# Recognition of a Vibrionaceae DUF3486 protein by a helical minibinder

The target, a DUF3486 family protein from Vibrionaceae: MSEKLKGKELDTRIEHELLDMLNEGYERSPITQANLYRRLKGKRLISSKATLTSRKDLIETFAKEQIDSLGGTFGESVKSSRSMSRKELETANANLNDQVRESRRMVQQNTTCILSMIKVIRAQTTVKNIERCLSPYLIRELHELKMADKSNDDE

The starting binder, of 88 residues: SDFLEKMEEPMDALFDNNRAAYAKNPSMADNMLEIARVVYKLIKALKEEAESEEEKEVAEELMKRFKEQMKELPPEVRERIEKLMKKQ

Here is the predicted structure of the unmutated complex.
């Protein structure tokens, strides 16, 4: 298939994807071999995990930069785990990434349910100041969910 | 009763979905804390800002249903949520 890229062209596309993941941040898009594989396979740029195994050093460089930008207790925990073996670290990061992704999916599902409740309250009652009862984080998530239906907007 | 049903359905779905996620991954306890906090605040706002007796009665029934959902949470998660509710 002509979509099966190789050499420097493939490296350029991999670097572009890694830059996208770096910009999205560790919380949303942790840079791991497993996550990069899923993204590249989803875009039909690769079909085998072995393609990324030969590029481990590149992936790890971007992963380190993404992790180094973390702060707080979560960031310190992730940074201390890098003293582990490479295989142990890759497995731990992949498992952590899956847990973070599922947590984000649940937050989005939760936001949808909460928006349904808010719509009912606004449609059928006189209560108007509901948003001040919500955390700033949840208000941002509600706005992101609402914007995903019509346009892109990162708040 | 139509209002109550339309509020209870998504509220029940919230707790059902997050209990299932917690059973698969206990690190998801923070998600249950956040949904419980938001739902509690919404019901409180409804109760405090309701203008009609009907609206107040529905808010009290929703609070009763919320407390029923709380009883089905894992004990350690329920205790954390109850502490948060006392702060509110």
């Amino acid at each position: 298939m002509s979509e099966k890229l190789k050499g420097k062209e493939l490296d350029t596309r991999i670097e572009h994807e890694l830059l996208d993941m770096l910009n999205e941040g560790y919380e949303r898009s942790p840079i791991t071999q497993a996550n990069l594989y899923r993204r590249l396979k989803g875009k039909r740029l690769i079909s085998s995990k072995a393609t990324l195994t030969s590029r481990k050093d590149l992936i790890e460089t971007f992963a380190k930069e993404q992790i180094d930008s973390l702060g707080g207790t979560f960031g310190e925990s992730v940074k201390s785990s890098r003293s582990m073996s490479r295989k142990e670290l890759e497995t731990a990061n992949a498992n952590l990434n899956d847990q973070v992704r599922e947590s984000r999916r649940m937050v989005q599902q939760n936001t949808t349910c909460i928006l349904s409740m808010i719509k009912v309250i606004r449609a059928q009652t006189t209560v108007k100041n509901i948003e001040r009862c919500l955390s700033p984080y949840l208000i941002r998530e509600l706005h992101e969910l609402k914007m995903a239906d019509k346009s892109n907007d990162d708040e | 009763s139509d209002f109550l049903e339309k509020m209870e359905e998504p509220m029940d779905a919230l707790f059902d979905n997050n209990r299932a996620a917690y059973a698969k991954n206990p690190s998801m306890a923070d998600n249950m804390l956040e949904i419980a906090r938001v739902v509690y605040k919404l019901i409180k706002a409804l109760k405090e800002e309701a203008e009609s007796e009907e609206e107040k009665e529905v808010a009290e029934e929703l609070m009763k249903r919320f407390k029923e959902q709380m009883k089905e949470l894992p004990p350690e998660v329920r205790e954390r949520i109850e502490k948060l509710m006392k702060k509110q």

The site follows a target helix bearing Met106, Cys113, Ile114, Met117, Val120 and Ile121, turns through a loop around Val127, and continues to Cys133 and Leu138. The binder meets this largely nonpolar surface mainly with its first two helices. Residues numbered 99 or above belong to the target, and all lower numbers here refer to the binder.

Each step makes replacements in the incumbent, the best design so far. All structures and outcomes are computed predictions, plausible but untested by experiment.

## Step 1: V38M

According to the prediction, V38M makes the binder no better or worse at holding the target. Val38, in the second helix, rests on target Ile114 and Leu138. Methionine keeps Leu138 and trades Ile114 for Leu134, apparently an even exchange of nonpolar partners. Valine stays.

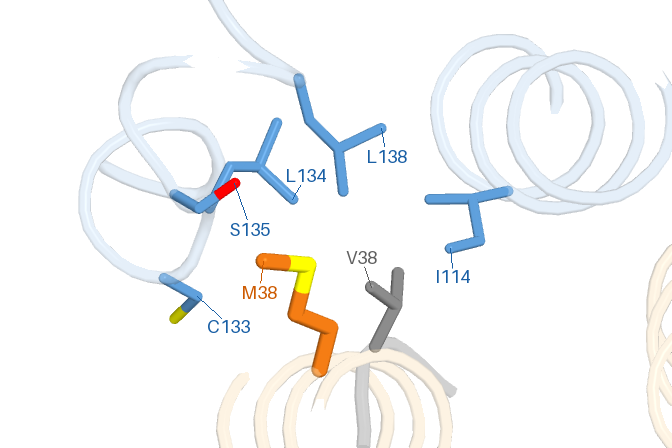
V38M near target Ile114, Leu134 and Leu138, with the old side chain gray, the new one orange and target residues blue. Here and below, any dashes link polar atoms that lie close in one sampled model; the text follows the consensus of the predictions, so the two can differ.

## Step 2: L42Y

In the model, the L42Y variant engages the target less strongly than the incumbent does. Leu42, in the second helix, meets target Ile118, whereas tyrosine cannot be placed reliably. Its rigid, hydroxyl-tipped ring may be too large for this nonpolar space, and leucine remains.

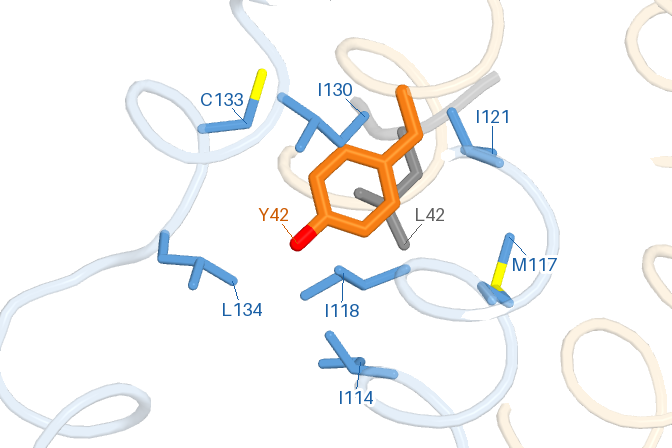
L42Y among target Ile114, Met117, Ile118 and Ile121.

## Step 3: F3H and E49K

Here F3H with E49K lowers predicted binding. In the first helix, Phe3 covers target Val120, Gln124 and Thr125, while histidine reaches only Gln124. In the second, Lys49 keeps Val127 but exchanges glutamate's salt bridge to Arg132 for a hydrogen bond to the Lys128 backbone. Either replacement could be responsible, and neither is kept.

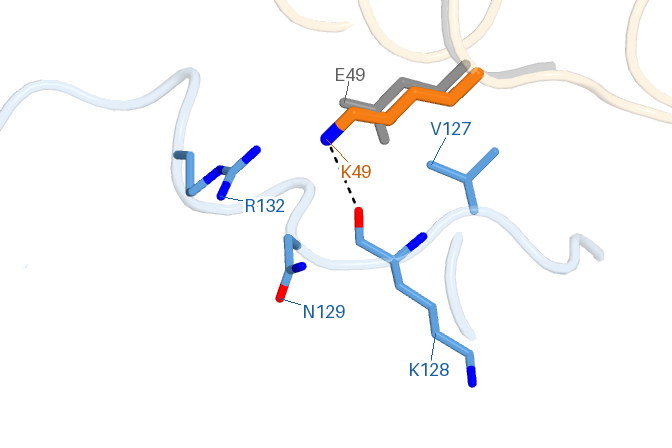
E49K beside target Val127, Lys128 and Arg132.

## Step 4: F3E

Once F3E is in the sequence, affinity is expected to be lower. The phenyl ring lying across target Val120, Gln124 and Thr125 gives way to a glutamate of uncertain position. A carboxylate is probably a poor substitute for that broad nonpolar face, and Phe3 stays.

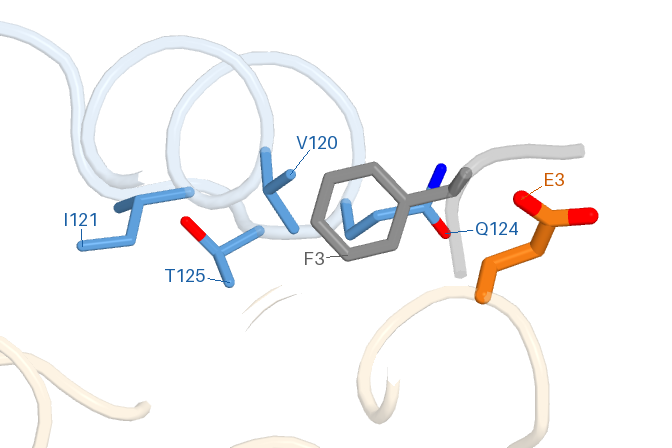
F3E near target Val120, Ile121, Gln124 and Thr125.

## Step 5: L14V and E34A

Carrying L14V and E34A, the binder is predicted to attach with about equal firmness. Leu14, in the first helix, touches target Asn110, Cys113 and Ile114; the shorter valine retains only Cys113. Ala34, in the second, gives up glutamate's hydrogen bond to Ser135. These contacts appear dispensable, but the incumbent stands.

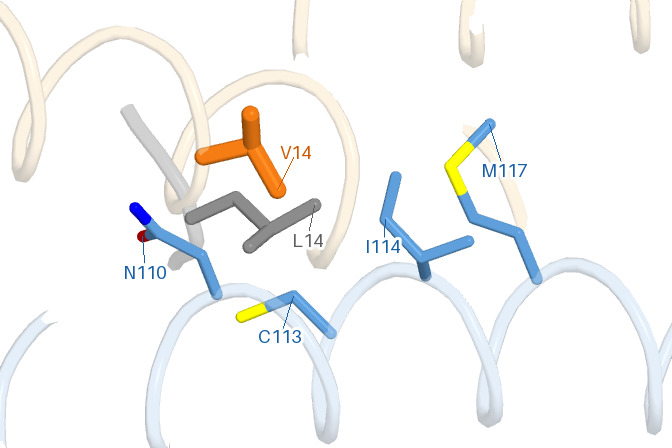
L14V facing target Asn110, Cys113 and Ile114.

## Step 6: F3Q

For the F3Q variant, modelled binding deteriorates. Glutamine finds no well-defined seat where phenylalanine covers target Val120, Gln124 and Thr125. Since this neutral side chain fares poorly too, loss of the hydrophobic ring is a likelier explanation than charge alone. Phe3 is retained.

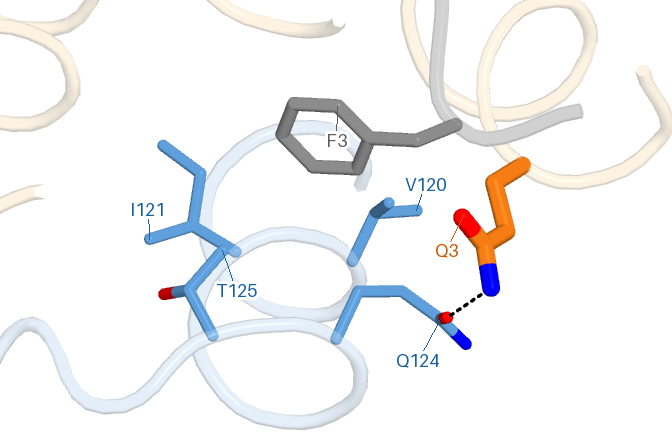
F3Q near target Val120, Ile121, Gln124 and Thr125.

## Step 7: A21F and N25L

According to the prediction, A21F and N25L leave the binder's hold much the same. Ala21, in the first helix, only grazes target Met106, while phenylalanine lies against Glu102, Arg105 and Met106. Loop position 25, previously without a steady partner, reaches Gln99 and Glu102.

Binder Asn17 also gains hydrogen bonds to Asn110 and the Met106 backbone, while Leu14 loses Asn110. The added packing involves mostly polar residues, which may be why it earns nothing. Neither replacement is adopted.

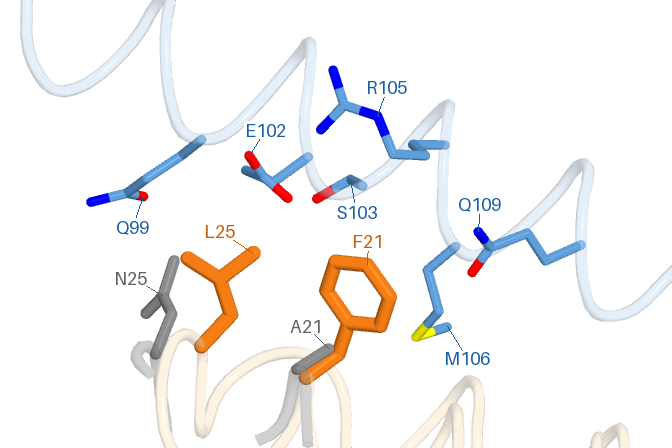
A21F and N25L alongside target Gln99, Glu102, Arg105 and Met106.

## Step 8: M28I

The M28I variant is computed to engage the target more strongly than the incumbent. Met28, in the binder's loop, merely brushes target Ser103 and Met106, whereas isoleucine settles against Met106. A branched, less flexible side chain plausibly pays less to be held in place. M28I is carried forward.

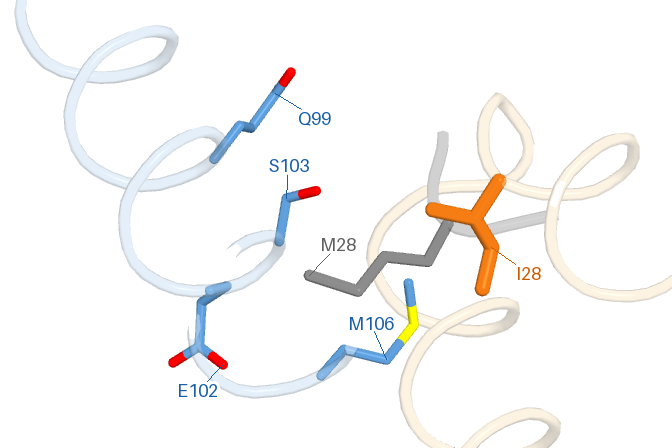
M28I near target Ser103 and Met106.

## Step 9: A45L

Here A45L raises predicted binding. Ala45, in the second helix, scarcely reaches target Val127 and Cys133; leucine packs against both and against Ile130, apparently filling a hydrophobic gap. Elsewhere, binder Ile35 gains Ile114, while Leu42 loses Ile121 and Leu46 loses Thr125. Leu45 joins the incumbent.

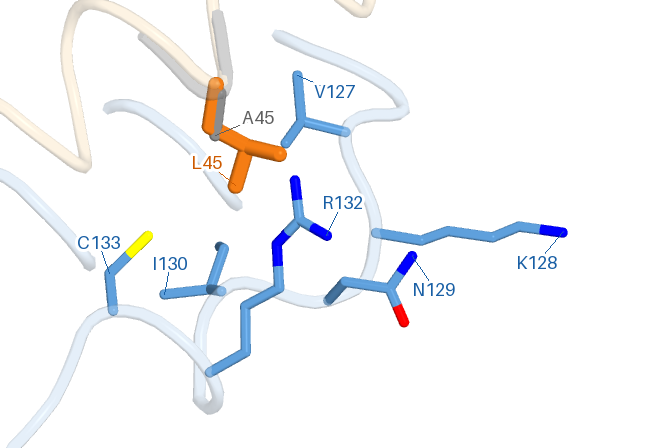
A45L among target Val127, Ile130 and Cys133.

## Step 10: R37F and E49Q

Once R37F and E49Q are in the sequence, computed affinity is higher. Position 37, in the second helix, has no lasting target contact before or after. Glu49 by now touches only target Val127, and glutamine adds packing on Lys128 and a hydrogen bond to its backbone. Binder Leu14 also shifts from Asn110 to Ile114.

An amide can donate a hydrogen bond where a carboxylate cannot, which suggests an explanation, but the two replacements are not tested apart. Both are carried forward.

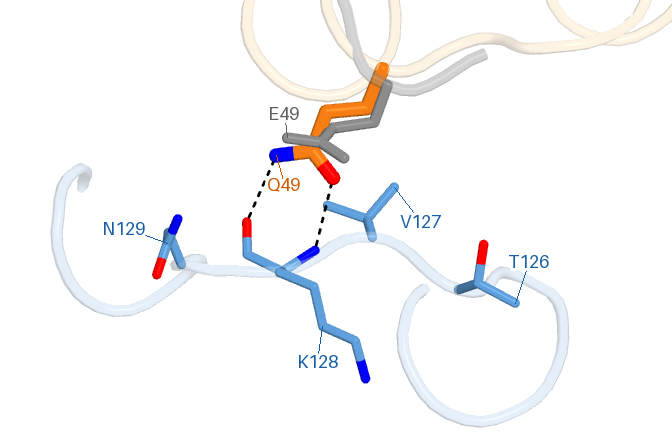
E49Q beside target Val127 and Lys128.

## Step 11: M11Y

Carrying M11Y, the binder is expected to attach about as firmly as before. Methionine and tyrosine at this first-helix position both lean on target Met117. Binder Glu51 and Glu55 gain contacts with Thr126 and Thr125 respectively, while Phe3 and Leu46 lose Ile121. These shifts may cancel, and Met11 stays.

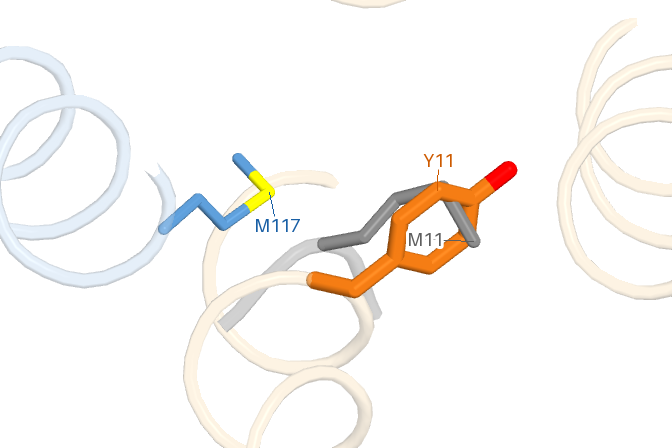
M11Y next to target Met117.

## Step 12: L45E and Q49F

For the variant with L45E and Q49F, predicted binding deteriorates. Glu45 keeps target Cys133, meets Asn129 and forms a salt bridge with Arg132, but abandons Val127 and Ile130. Phe49 only skims Val127 and Arg132, and the bond to the Lys128 backbone disappears. The more distant shifts of step 11 recur.

The new charge pair seemingly cannot repay the combined losses, and both replacements are dropped.

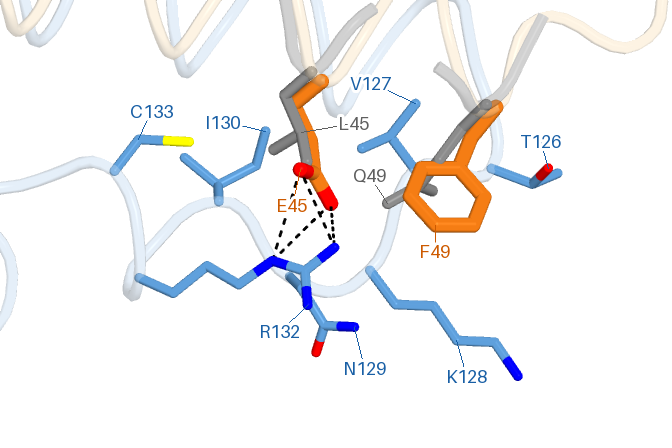
L45E and Q49F near target Val127, Lys128, Ile130 and Arg132.

## Step 13: I28F

According to the prediction, I28F neither strengthens nor weakens the binder's hold appreciably. The loop residue leaves target Met106 for Glu102 and Ser103, so the ring may offer an alternative contact of similar worth. Ile28 remains.

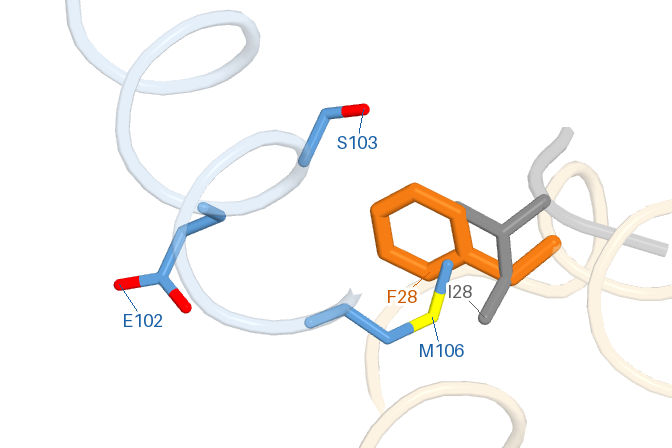
I28F near target Glu102, Ser103 and Met106.

## Step 14: D2L

In the model, the D2L variant engages the target about as strongly as the incumbent. Asp2, at the start of the first helix, makes glancing contact with target Gln124, and leucine finds no consistent partner. The position seems too peripheral to matter, and aspartate stays.

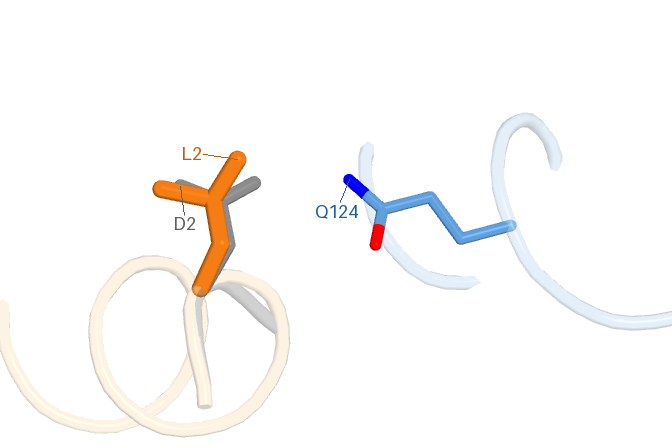
D2L near target Gln124.

## Step 15: A13I and L45Y

Here A13I with L45Y lowers computed binding. In the first helix, Ile13 firms up alanine's marginal contact with target Cys113. Tyr45 keeps leucine's partners, adds Arg132 and hydrogen-bonds to the Lys128 backbone, while binder Gln49 loses its own bond there.

Tyrosine may crowd its neighbor, but the contacts do not clearly explain the decline, and Ile13 could contribute. Neither is kept.

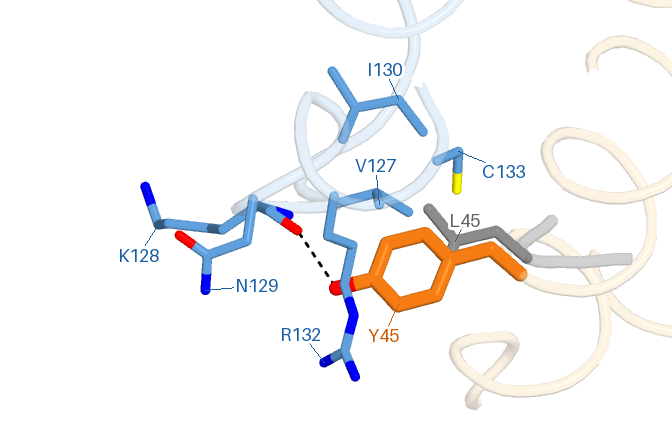
L45Y among target Val127, Lys128, Ile130, Arg132 and Cys133.

## Step 16: R19K

With R19K in the sequence, predicted affinity is essentially unchanged. Neither side chain at this first-helix position holds on to the target, and the positive charge is preserved, so the interface probably feels little difference. Arg19 stays.

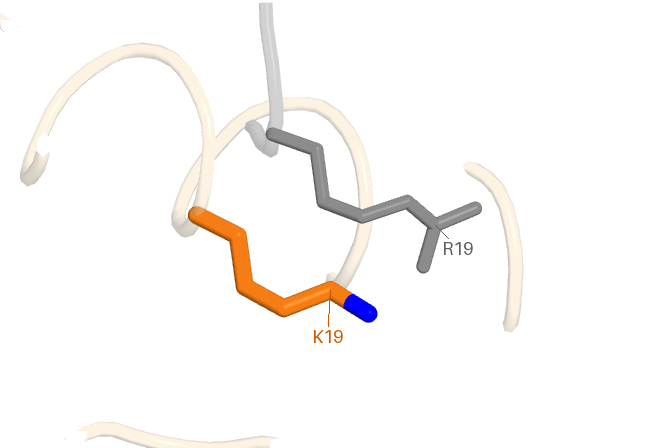
R19K, with no target residue close enough to be drawn.

## Step 17: Q49S

Carrying Q49S, the binder is modelled to attach with similar firmness. The short serine loses glutamine's packing and hydrogen bond at target Lys128 and hardly reaches Val127. That bond therefore seems inessential, which cautions against crediting it with the gain in step 10. Gln49 is retained.

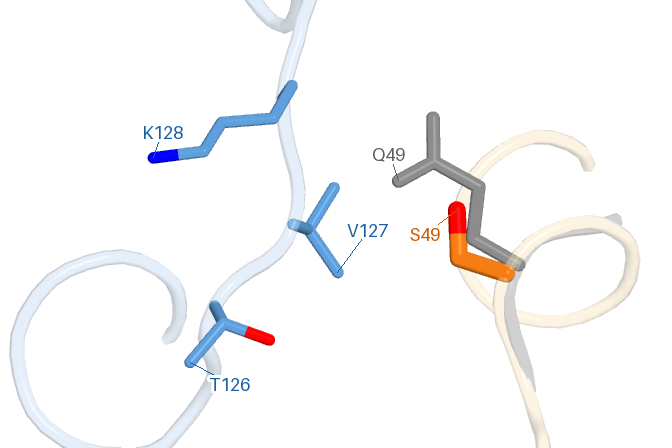
Q49S beside target Thr126, Val127 and Lys128.

## The design with M28I, R37F, A45L and E49Q

The best design overall is predicted to bind far better than the starting one, through a confidently modelled interface.

Its sequence: SDFLEKMEEPMDALFDNNRAAYAKNPSIADNMLEIAFVVYKLIKLLKEQAESEEEKEVAEELMKRFKEQMKELPPEVRERIEKLMKKQ

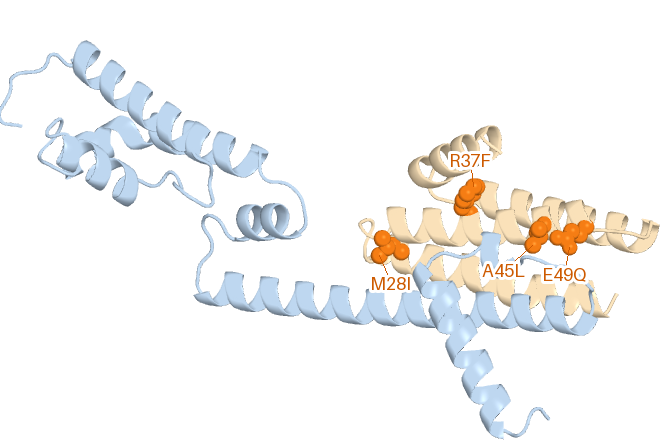
The final complex, with the target pale blue, the binder pale orange and the side chains changed by M28I, R37F, A45L and E49Q as orange spheres.

## What the target asks of a binder

The predictions favor well-fitted hydrophobic side chains along the whole site. From the binder's first helix, Phe3, Met7, Pro10, Met11 and Leu14 cover the target from Cys113 to Thr125, and Asn18 hydrogen-bonds to Asn110. From the second, Ile35, Val38, Leu42 and Leu46 add packing on Ile114, Ile121, Cys133 and Leu138.

The clearest gains turn marginal contacts into nonpolar packing: leucine at binder position 45 against target Val127, Ile130 and Cys133, and isoleucine at 28 against Met106, although phenylalanine at 28 does about as well. Phe37 and Gln49 are favored as a pair, with serine an acceptable alternative at 49.

The predictions disfavor polar replacements for Phe3 and tyrosine at 42. Glutamate and tyrosine at 45 are also suspect, though each appears only alongside another replacement. Added bulk at binder positions 21 and 25, facing the polar rim of the site, brings more contact but no predicted benefit.